# Side-chain changes in a minibinder against a Rhizoctonia solani galectin domain

The target is a galectin domain-containing protein from the fungus Rhizoctonia solani. The site spans a helical stretch near its N-terminus, neighbouring strands and its C-terminal end.

Target sequence: MYLLHPAIRLAINSMARPFTLQHGVSHAIEPSVGEYGTIQILSTCPPLDDGRDYTRIELKDDKKNTLLHMSFRPHQGFIAVNQKLNGKDWDYSKEVRVPFEENLPSRKLAKITISDRGDSYFIVFTDGPGLKYPKIPALVNKGASSIDYHIQDECPIFSELLSVRANVI

Starting binder, 83 residues with three helices: MPTEAQKERFRAYLRQVAKSLFDLIDKGEAGQINATKRRRIRQQIADEARAIFGDSLKDADIRLIIRAANFLFLVLPGDILDD

Predicted complex (target, then binder):
């Protein structure tokens, strides 16, 4: 077997293998995704018309802090984004809401791209303008080491299985 | 055989390119990152790799580096890598 040039390995290691994420299952992200890293989540369908609010996708670190919480609420008309330390209640002053339809239009396959900026996440939904979401200080420097997907009342907004790709530099 | 210093130099360069793209996006100037600019950036990455690693890179290696550099553009609005 021929060894790849180190420059290629660096560039290829920036493209992690995709994995399949099933609802109700926490999936490990190895290596963890920190600053300069990207996580891309792909659905195989557009947002489903009969999906229930409170479908959620979360990134967690190795201490189970919720680094990024995304709650999808098409009937309320928005996506809610938050973060919290493990064992603490939600701080709703840290919640940010973005319009659902503008970000996840019904005519396009759903995609979520999360870029770790160090002190913030930059989150792009399918056609959305992007959201720069600041991290609380205790969560700066934490890497995403797992991802969870939850479907509310068995009425999904996204496909049953999601394709996830993680990249690190 | 490439040294650890050469590898770290290339990694630092990739991070520098990523940072410059983040700055444009944060200013609301993501539209400047069009197909022509993305192609130029990928070529600049390949040129830097050749500057760091020299003749140890083959033409096939360069093509792989250019293709792999698309990871920098995953965060751009409206981009879809696969359906």
């Amino acid at each position: 077997m021929y060894l790849l040039h180190p420059a290629i390995r660096l560039a290829i290691n920036s493209m992690a293998r995709p994995f399949t994420l099933q609802h109700g299952v926490s999936h490990a992200i190895e290596p963890s995704v920190g600053e300069y890293g990207t996580i891309q989540i792909l659905s195989t369908c557009p947002p489903l018309d009969d999906g229930r609010d409170y479908t959620r996708i979360e990134l967690k670190d190795d201490k189970k802090n919720t680094l990024l919480h995304m709650s999808f609420r098409p009937h309320q008309g928005f996506i809610a984004v938050n973060q919290k330390l493990n064992g603490k209640d939600w701080d709703y002053s840290k919640e940010v809401r973005v319009p659902f339809e503008e970000n996840l239009p019904s005519r396009k396959l759903a995609k979520i791209t999360i870029s770790d900026r160090g002190d913030s996440y930059f989150i792009v939904f399918t056609d959305g303008p992007g959201l720069k979401y600041p991290k609380i200080p205790a969560l700066v420097n934490k890497g995403a080491s797992s991802i969870d997907y939850h479907i509310q009342d068995e009425c999904p907004i996204f496909s049953e299985l999601l394709s996830v790709r993680a990249n690190v530099i | 055989m490439p040294t650890e210093a050469q590898k770290e130099r290339f990694r630092a360069y990739l991070r520098q390119v990523a940072k410059s793209l983040f700055d444009l996006i944060d200013k609301g100037e993501a539209g400047q990152i069009n197909a022509t600019k993305r192609r130029r950036i990928r070529q600049q990455i390949a040129d830097e790799a050749r500057a760091i690693f020299g003749d140890s890179l083959k033409d096939a290696d360069i093509r792989l580096i250019i293709r792999a550099a698309n990871f920098l553009f995953l965060v751009l609005p409206g981009d879809i890598l696969d359906d």

All structures and binding outcomes are computed, and none has been tested experimentally. Each round changes binder residues in the current lead, initially the starting design.

## Round 1: lysine 7 to arginine, valine 75 to isoleucine

This binder is predicted to bind more weakly than the current lead. In helix 1, Arg7 keeps lysine's contact with target Leu10, hydrogen-bonds to its backbone and reaches Ala11. In helix 3, Val75 rests against target Thr113, Phe122 and Val124, whereas the larger isoleucine only grazes that surface. A poorer fit there may outweigh the gains, which include a salt bridge from binder Asp79 to target Lys111.

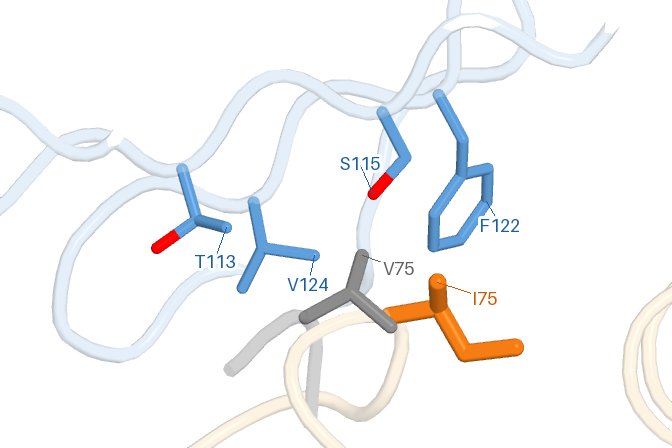
Valine 75 to isoleucine near target Thr113, Ser115, Phe122 and Val124, with the old side chain gray, the new one orange and target residues blue. Dashes in these pictures mark polar contacts in a single prediction; some don't hold up in repeat predictions, and the text doesn't count them.

## Round 2: aspartate 61 to glutamate, leucine 64 to alanine

Against the current lead, this pair is predicted to bind worse. Either acid at position 61 only brushes target His5 and Ile8. Ala64, also in helix 3, meets Ile8, where leucine had no stable partner. The binder shifts, gaining contacts along target Leu10 to Ile12 but losing those with His5, Ala7 and Phe122, apparently an unfavorable exchange.

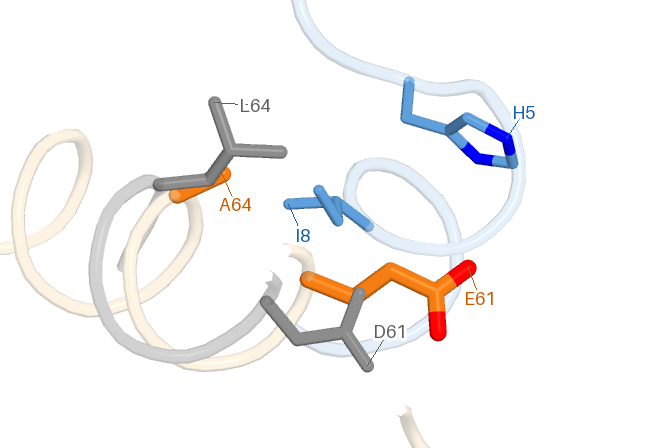
Aspartate 61 to glutamate and leucine 64 to alanine, with target His5 and Ile8.

## Round 3: leucine 64 to proline, isoleucine 80 to asparagine

With these changes, binding is presumably maintained, and the lead stays. Pro64 reaches target Tyr2 and Leu4, while loop position 80 gives up a faint contact with target Lys111. Elsewhere, gains at target Ala11, Ile12 and Gln40 may offset losses at His5 and Ala7.

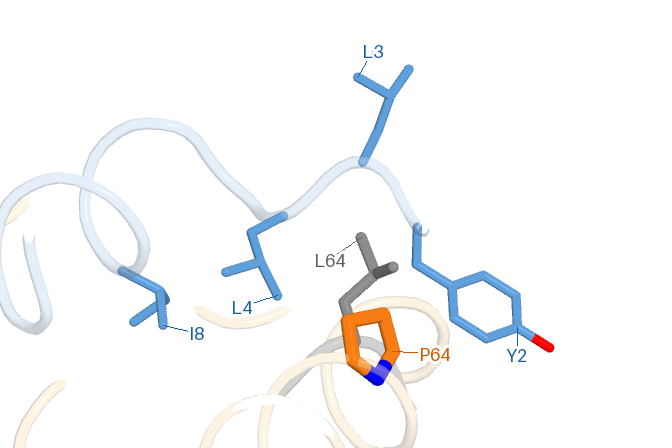
Leucine 64 to proline, with target Tyr2, Leu3, Leu4 and Ile8.

## Round 4: leucine 57 to glutamine, isoleucine 80 to tyrosine

Predicted binding deteriorates. Leu57, in the loop before helix 3, lies against target His5, which the polar glutamine scarcely reaches. Tyr80 finds no lasting partner, and binder Phe71 leaves target Ile169. Reduced nonpolar contact is a plausible cause.

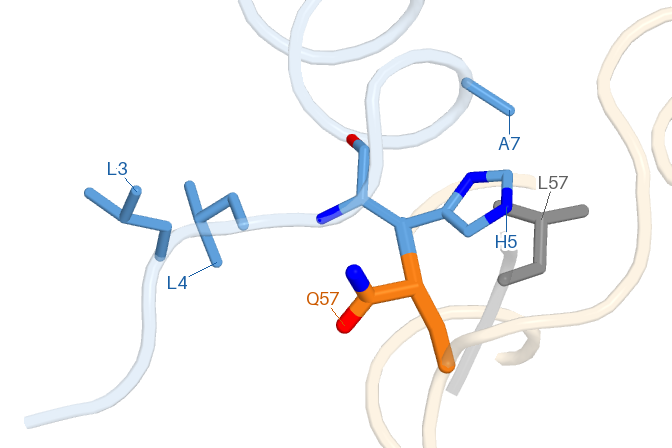
Leucine 57 to glutamine, with target Leu3, Leu4, His5 and Ala7.

## Round 5: phenylalanine 22 to glutamate, aspartate 26 to glutamine

Relative to the current lead, modelled binding drops sharply. In the lead's helix 1, Phe22 lies against target Tyr36 and Arg117, and Asp26 forms salt bridges with target Arg117 and Lys132. The variant cannot be placed reliably. Removing both an aromatic surface and a well-paired charge probably strips away an anchor.

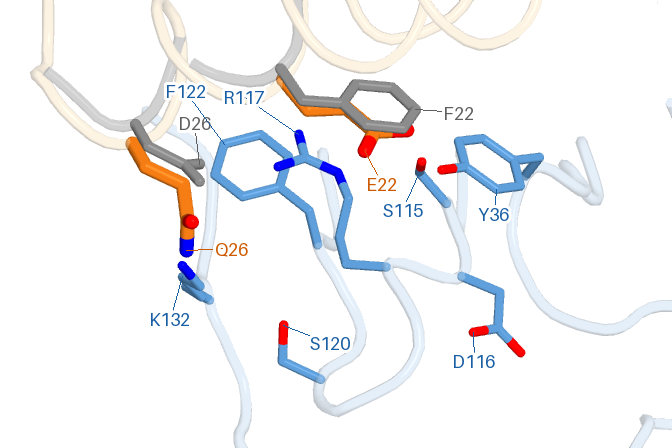
Phenylalanine 22 to glutamate and aspartate 26 to glutamine, laid onto the earlier pose near target Tyr36, Arg117, Phe122 and Lys132.

## Round 6: proline 77 to lysine, aspartate 83 to glutamate

This variant is computed to be a much weaker binder than the current lead. Neither original residue in the C-terminal loop holds a persistent target contact, so contacts do not explain why no dependable pose emerges. Proline's rigidity may help shape this tail.

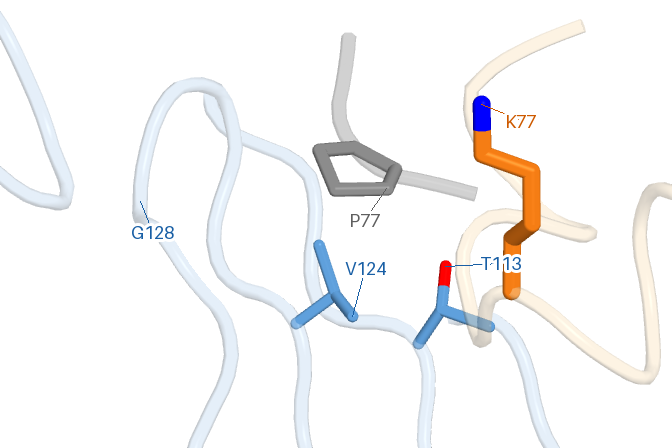
Proline 77 to lysine, laid onto the earlier pose near target Thr113, Val124 and Gly128.

## Round 7: arginine 11 to tryptophan, alanine 68 to valine

This binder is expected to bind far more weakly than the current lead. Arg11 in helix 1 originally leans on target Ile169, and Ala68 in helix 3 skims target Ile12 and Met15. The variant's placement is uncertain. A rigid indole or a branched valine could crowd the interface, but their effects cannot be separated.

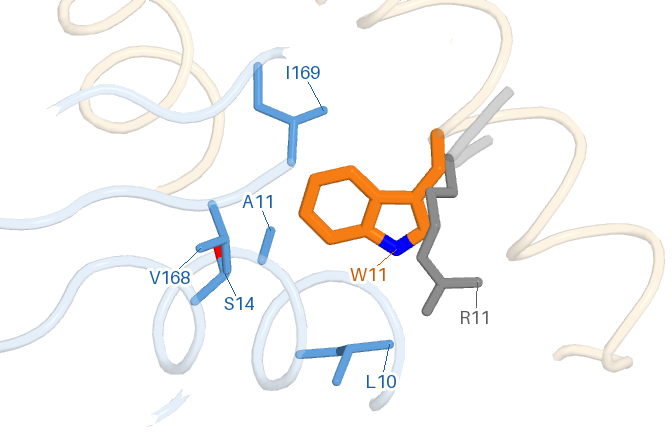
Arginine 11 to tryptophan, with target Leu10, Ala11, Ser14, Val168 and Ile169.

## Round 8: isoleucine 66 to lysine, valine 75 to threonine

This pair is predicted to bind better and becomes the current lead. Position 66 in helix 3 has no regular target contact before or after. Thr75 trades valine's firm contacts for light ones across target Thr113, Ser115, Arg117, Phe122 and Val124. Contacts alone do not explain the gain. A small polar residue may suit this partly polar surface, or lysine may favor the binder's helix.

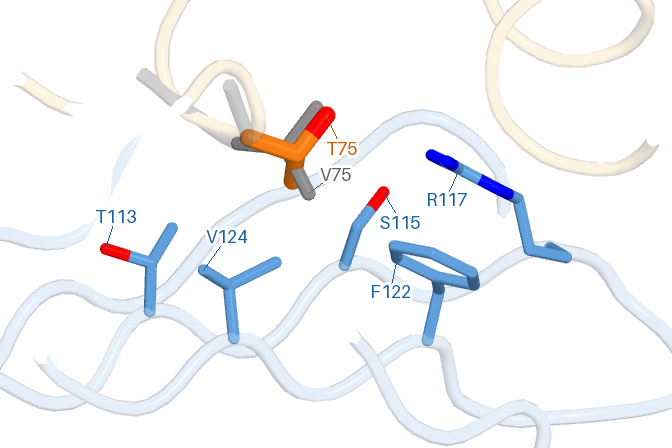
Valine 75 to threonine, with target Thr113, Ser115, Arg117, Phe122 and Val124.

## Round 9: arginine 15 to lysine, leucine 74 to aspartate

Binding is presumably preserved, so the lead is retained. Lys15 in helix 1 keeps arginine's contacts with target Tyr36 and Ile169 but drops the hydrogen bond to the Ile169 backbone. At the end of helix 3, Asp74 settles against target Gln40, one of several polar residues that leucine only brushed. Neither that hydrogen bond nor a hydrophobic residue 74 appears essential.

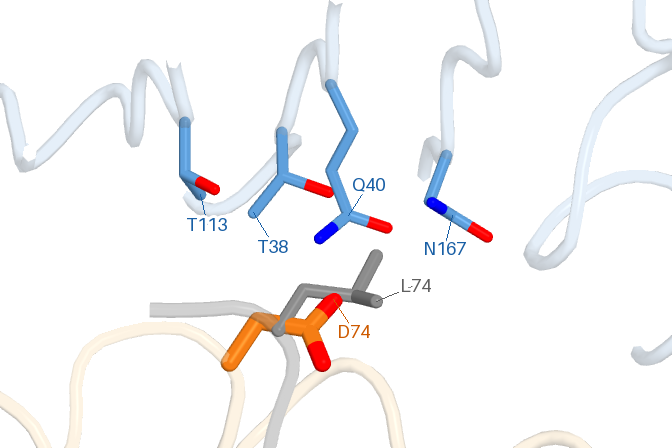
Leucine 74 to aspartate, with target Thr38, Gln40, Thr113 and Asn167.

## Round 10: phenylalanine 53 to leucine, phenylalanine 71 to asparagine

Predicted binding remains comparable, and the lead stays. Leu53 in helix 2 loses the ring's contacts with target His5 and Ala7. Asn71 in helix 3 exchanges contacts with target Ser14 and Ile169 for a hydrogen bond to Asn167. The binder shifts, and this polar pairing may help compensate for the lost aromatic surface.

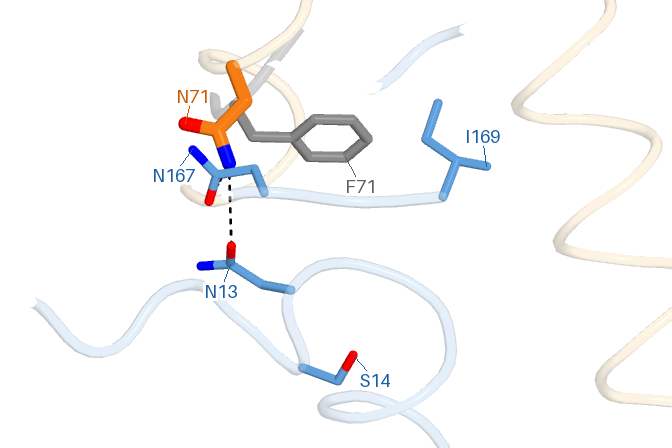
Phenylalanine 71 to asparagine, with target Asn13, Ser14, Asn167 and Ile169.

## Round 11: aspartate 61 to lysine, leucine 74 to isoleucine

Relative to the current lead, modelled binding deteriorates markedly. Lys61 keeps aspartate's contact with target Ile8, and Ile74 sits closer to target Thr38 and Thr113 than leucine does. Binder Phe10 loses target Ala7, which hardly explains so large a drop. Charge reversal or branching near the backbone may disturb helix 3.

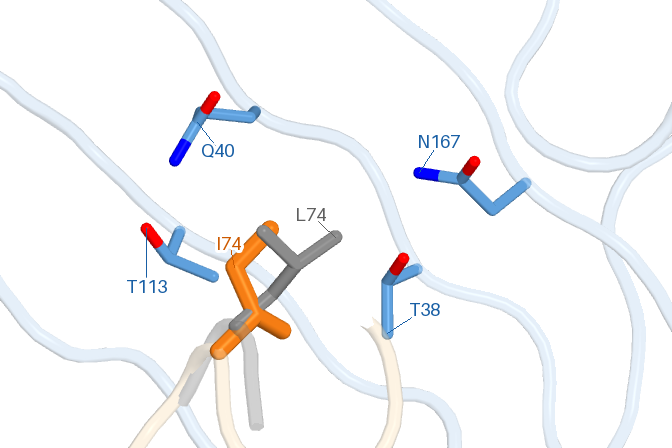
Leucine 74 to isoleucine, with target Thr38, Gln40, Thr113 and Asn167.

## Round 12: leucine 14 to histidine, leucine 57 to glutamine

This variant is predicted to be a far weaker binder than the current lead. In the lead, Leu14 of helix 1 grazes target Ile169 and Leu57 contacts target His5. The variant has no trustworthy pose. Gln57 also accompanies the decline in round 4, making it suspect, and a polar His14 might further unsettle the fold.

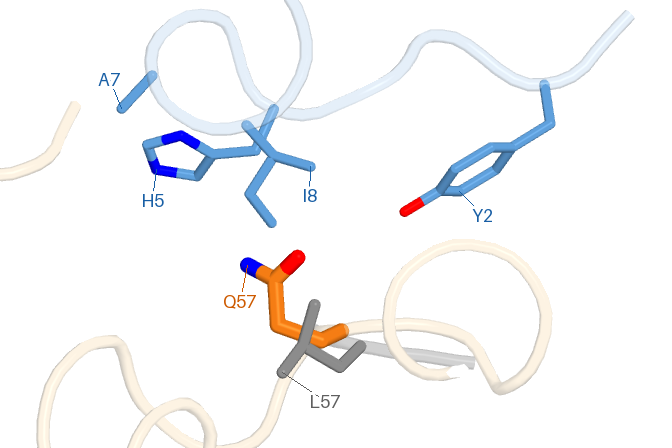
Leucine 57 to glutamine, with target Tyr2, His5, Ala7 and Ile8.

## Round 13: alanine 18 to phenylalanine, phenylalanine 22 to tryptophan

This binder is computed to bind more strongly and becomes the current lead. Where Ala18 scarcely reaches target Tyr36 and Ile169, phenylalanine covers both, along with Gly37 and Thr38. One helical turn away, Trp22 leaves Tyr36 and spreads over target Thr38, Thr113, Ser115, Arg117 and Phe122, with a backbone hydrogen bond linking it to Arg117.

Binder Asp23 gains a salt bridge to Arg117, and Leu74 a backbone hydrogen bond with target Gln40. Together, the larger rings seem to fill underused space, outweighing binder Lys19's approach to the like-charged Arg117 and Phe71's departure from Ile169.

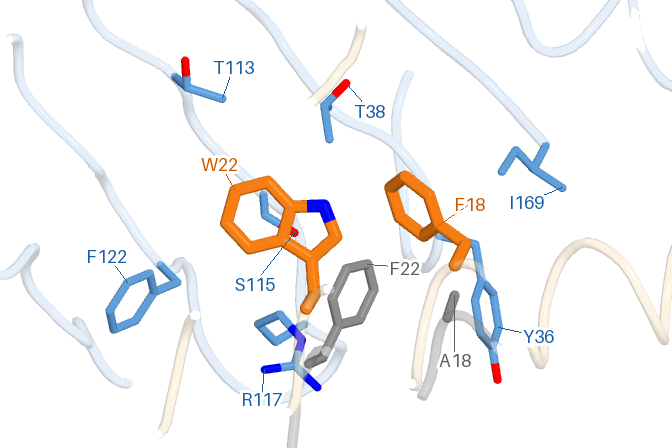
Alanine 18 to phenylalanine and phenylalanine 22 to tryptophan, with target Tyr36, Thr38, Thr113, Ser115, Arg117, Phe122 and Ile169.

## Round 14: lysine 7 to glutamine, serine 20 to aspartate

This pair is predicted to bind about as well as the current lead, which is kept. Gln7 retains lysine's contact with target Pro6, adds Leu10 and hydrogen-bonds to Arg9. Position 20 in helix 1 stays clear of the target. Extra contacts at this edge seem to add little.

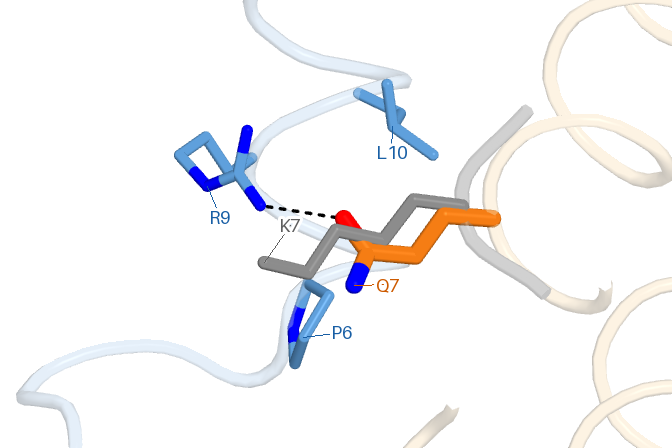
Lysine 7 to glutamine, with target Pro6, Arg9 and Leu10.

## Round 15: lysine 7 to glutamine, leucine 74 to proline

With these changes, binding is presumably much reduced. Gln7 still meets target Pro6, but Pro74 loses the backbone hydrogen bond with target Gln40. The binder shifts, and its Phe18 and Trp22 both leave target Thr38. Since Gln7 is tolerated in round 14, proline is the likelier cause, as it restricts the backbone and lacks an amide hydrogen.

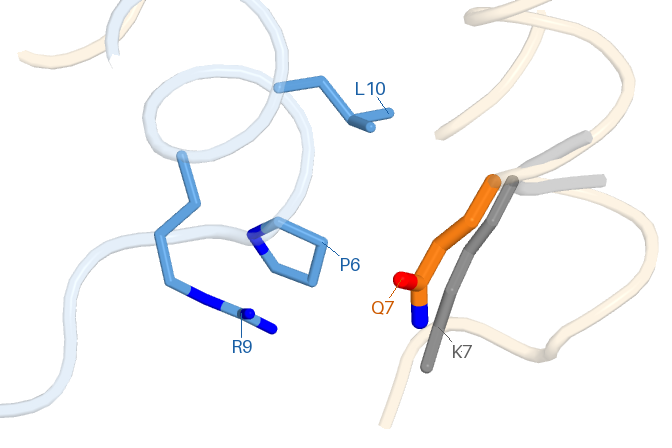
Lysine 7 to glutamine, with target Pro6, Arg9 and Leu10.

## Final design

The best design comes from round 13, combining Phe18 and Trp22 with Lys66 and Thr75 from round 8. It has a confidently modelled interface and is predicted to bind far better than the start.

Final sequence: MPTEAQKERFRAYLRQVFKSLWDLIDKGEAGQINATKRRRIRQQIADEARAIFGDSLKDADIRLIKRAANFLFLTLPGDILDD

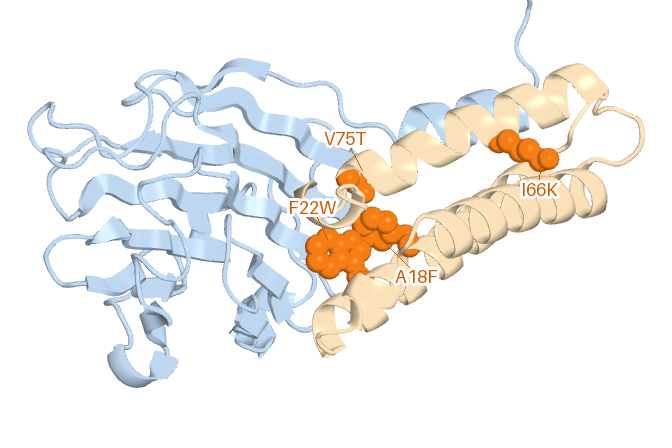
The final complex, with the target pale blue, the binder pale orange and side chains that differ from the start as orange spheres.

## What the target wants from a binder

The predictions favor large aromatics at binder positions 18 and 22, covering the target from Tyr36 and Thr38 across to Arg117 and Phe122. Beside them, acids at binder positions 23 and 26 complement target Arg117, with Asp26 also reaching Lys132.

In the favored design, the long side chains of binder Arg11 and Arg15 meet target Ile169, Leu57 rests on target His5, and the small Ala68 fits against target Ala11. Thr75 lies within a stretch, binder residues 74 to 76, that makes backbone hydrogen bonds with target Gln40 and is followed by Pro77.

The predictions disfavor proline at binder position 74, glutamine at 57, and losing the ring at 22 together with the charge at 26. Isoleucine at 74 or 75, added bulk at 11 and 68, and replacing Leu14 or Pro77 also warrant caution. Because every change comes paired with another, these preferences for individual positions remain inferences.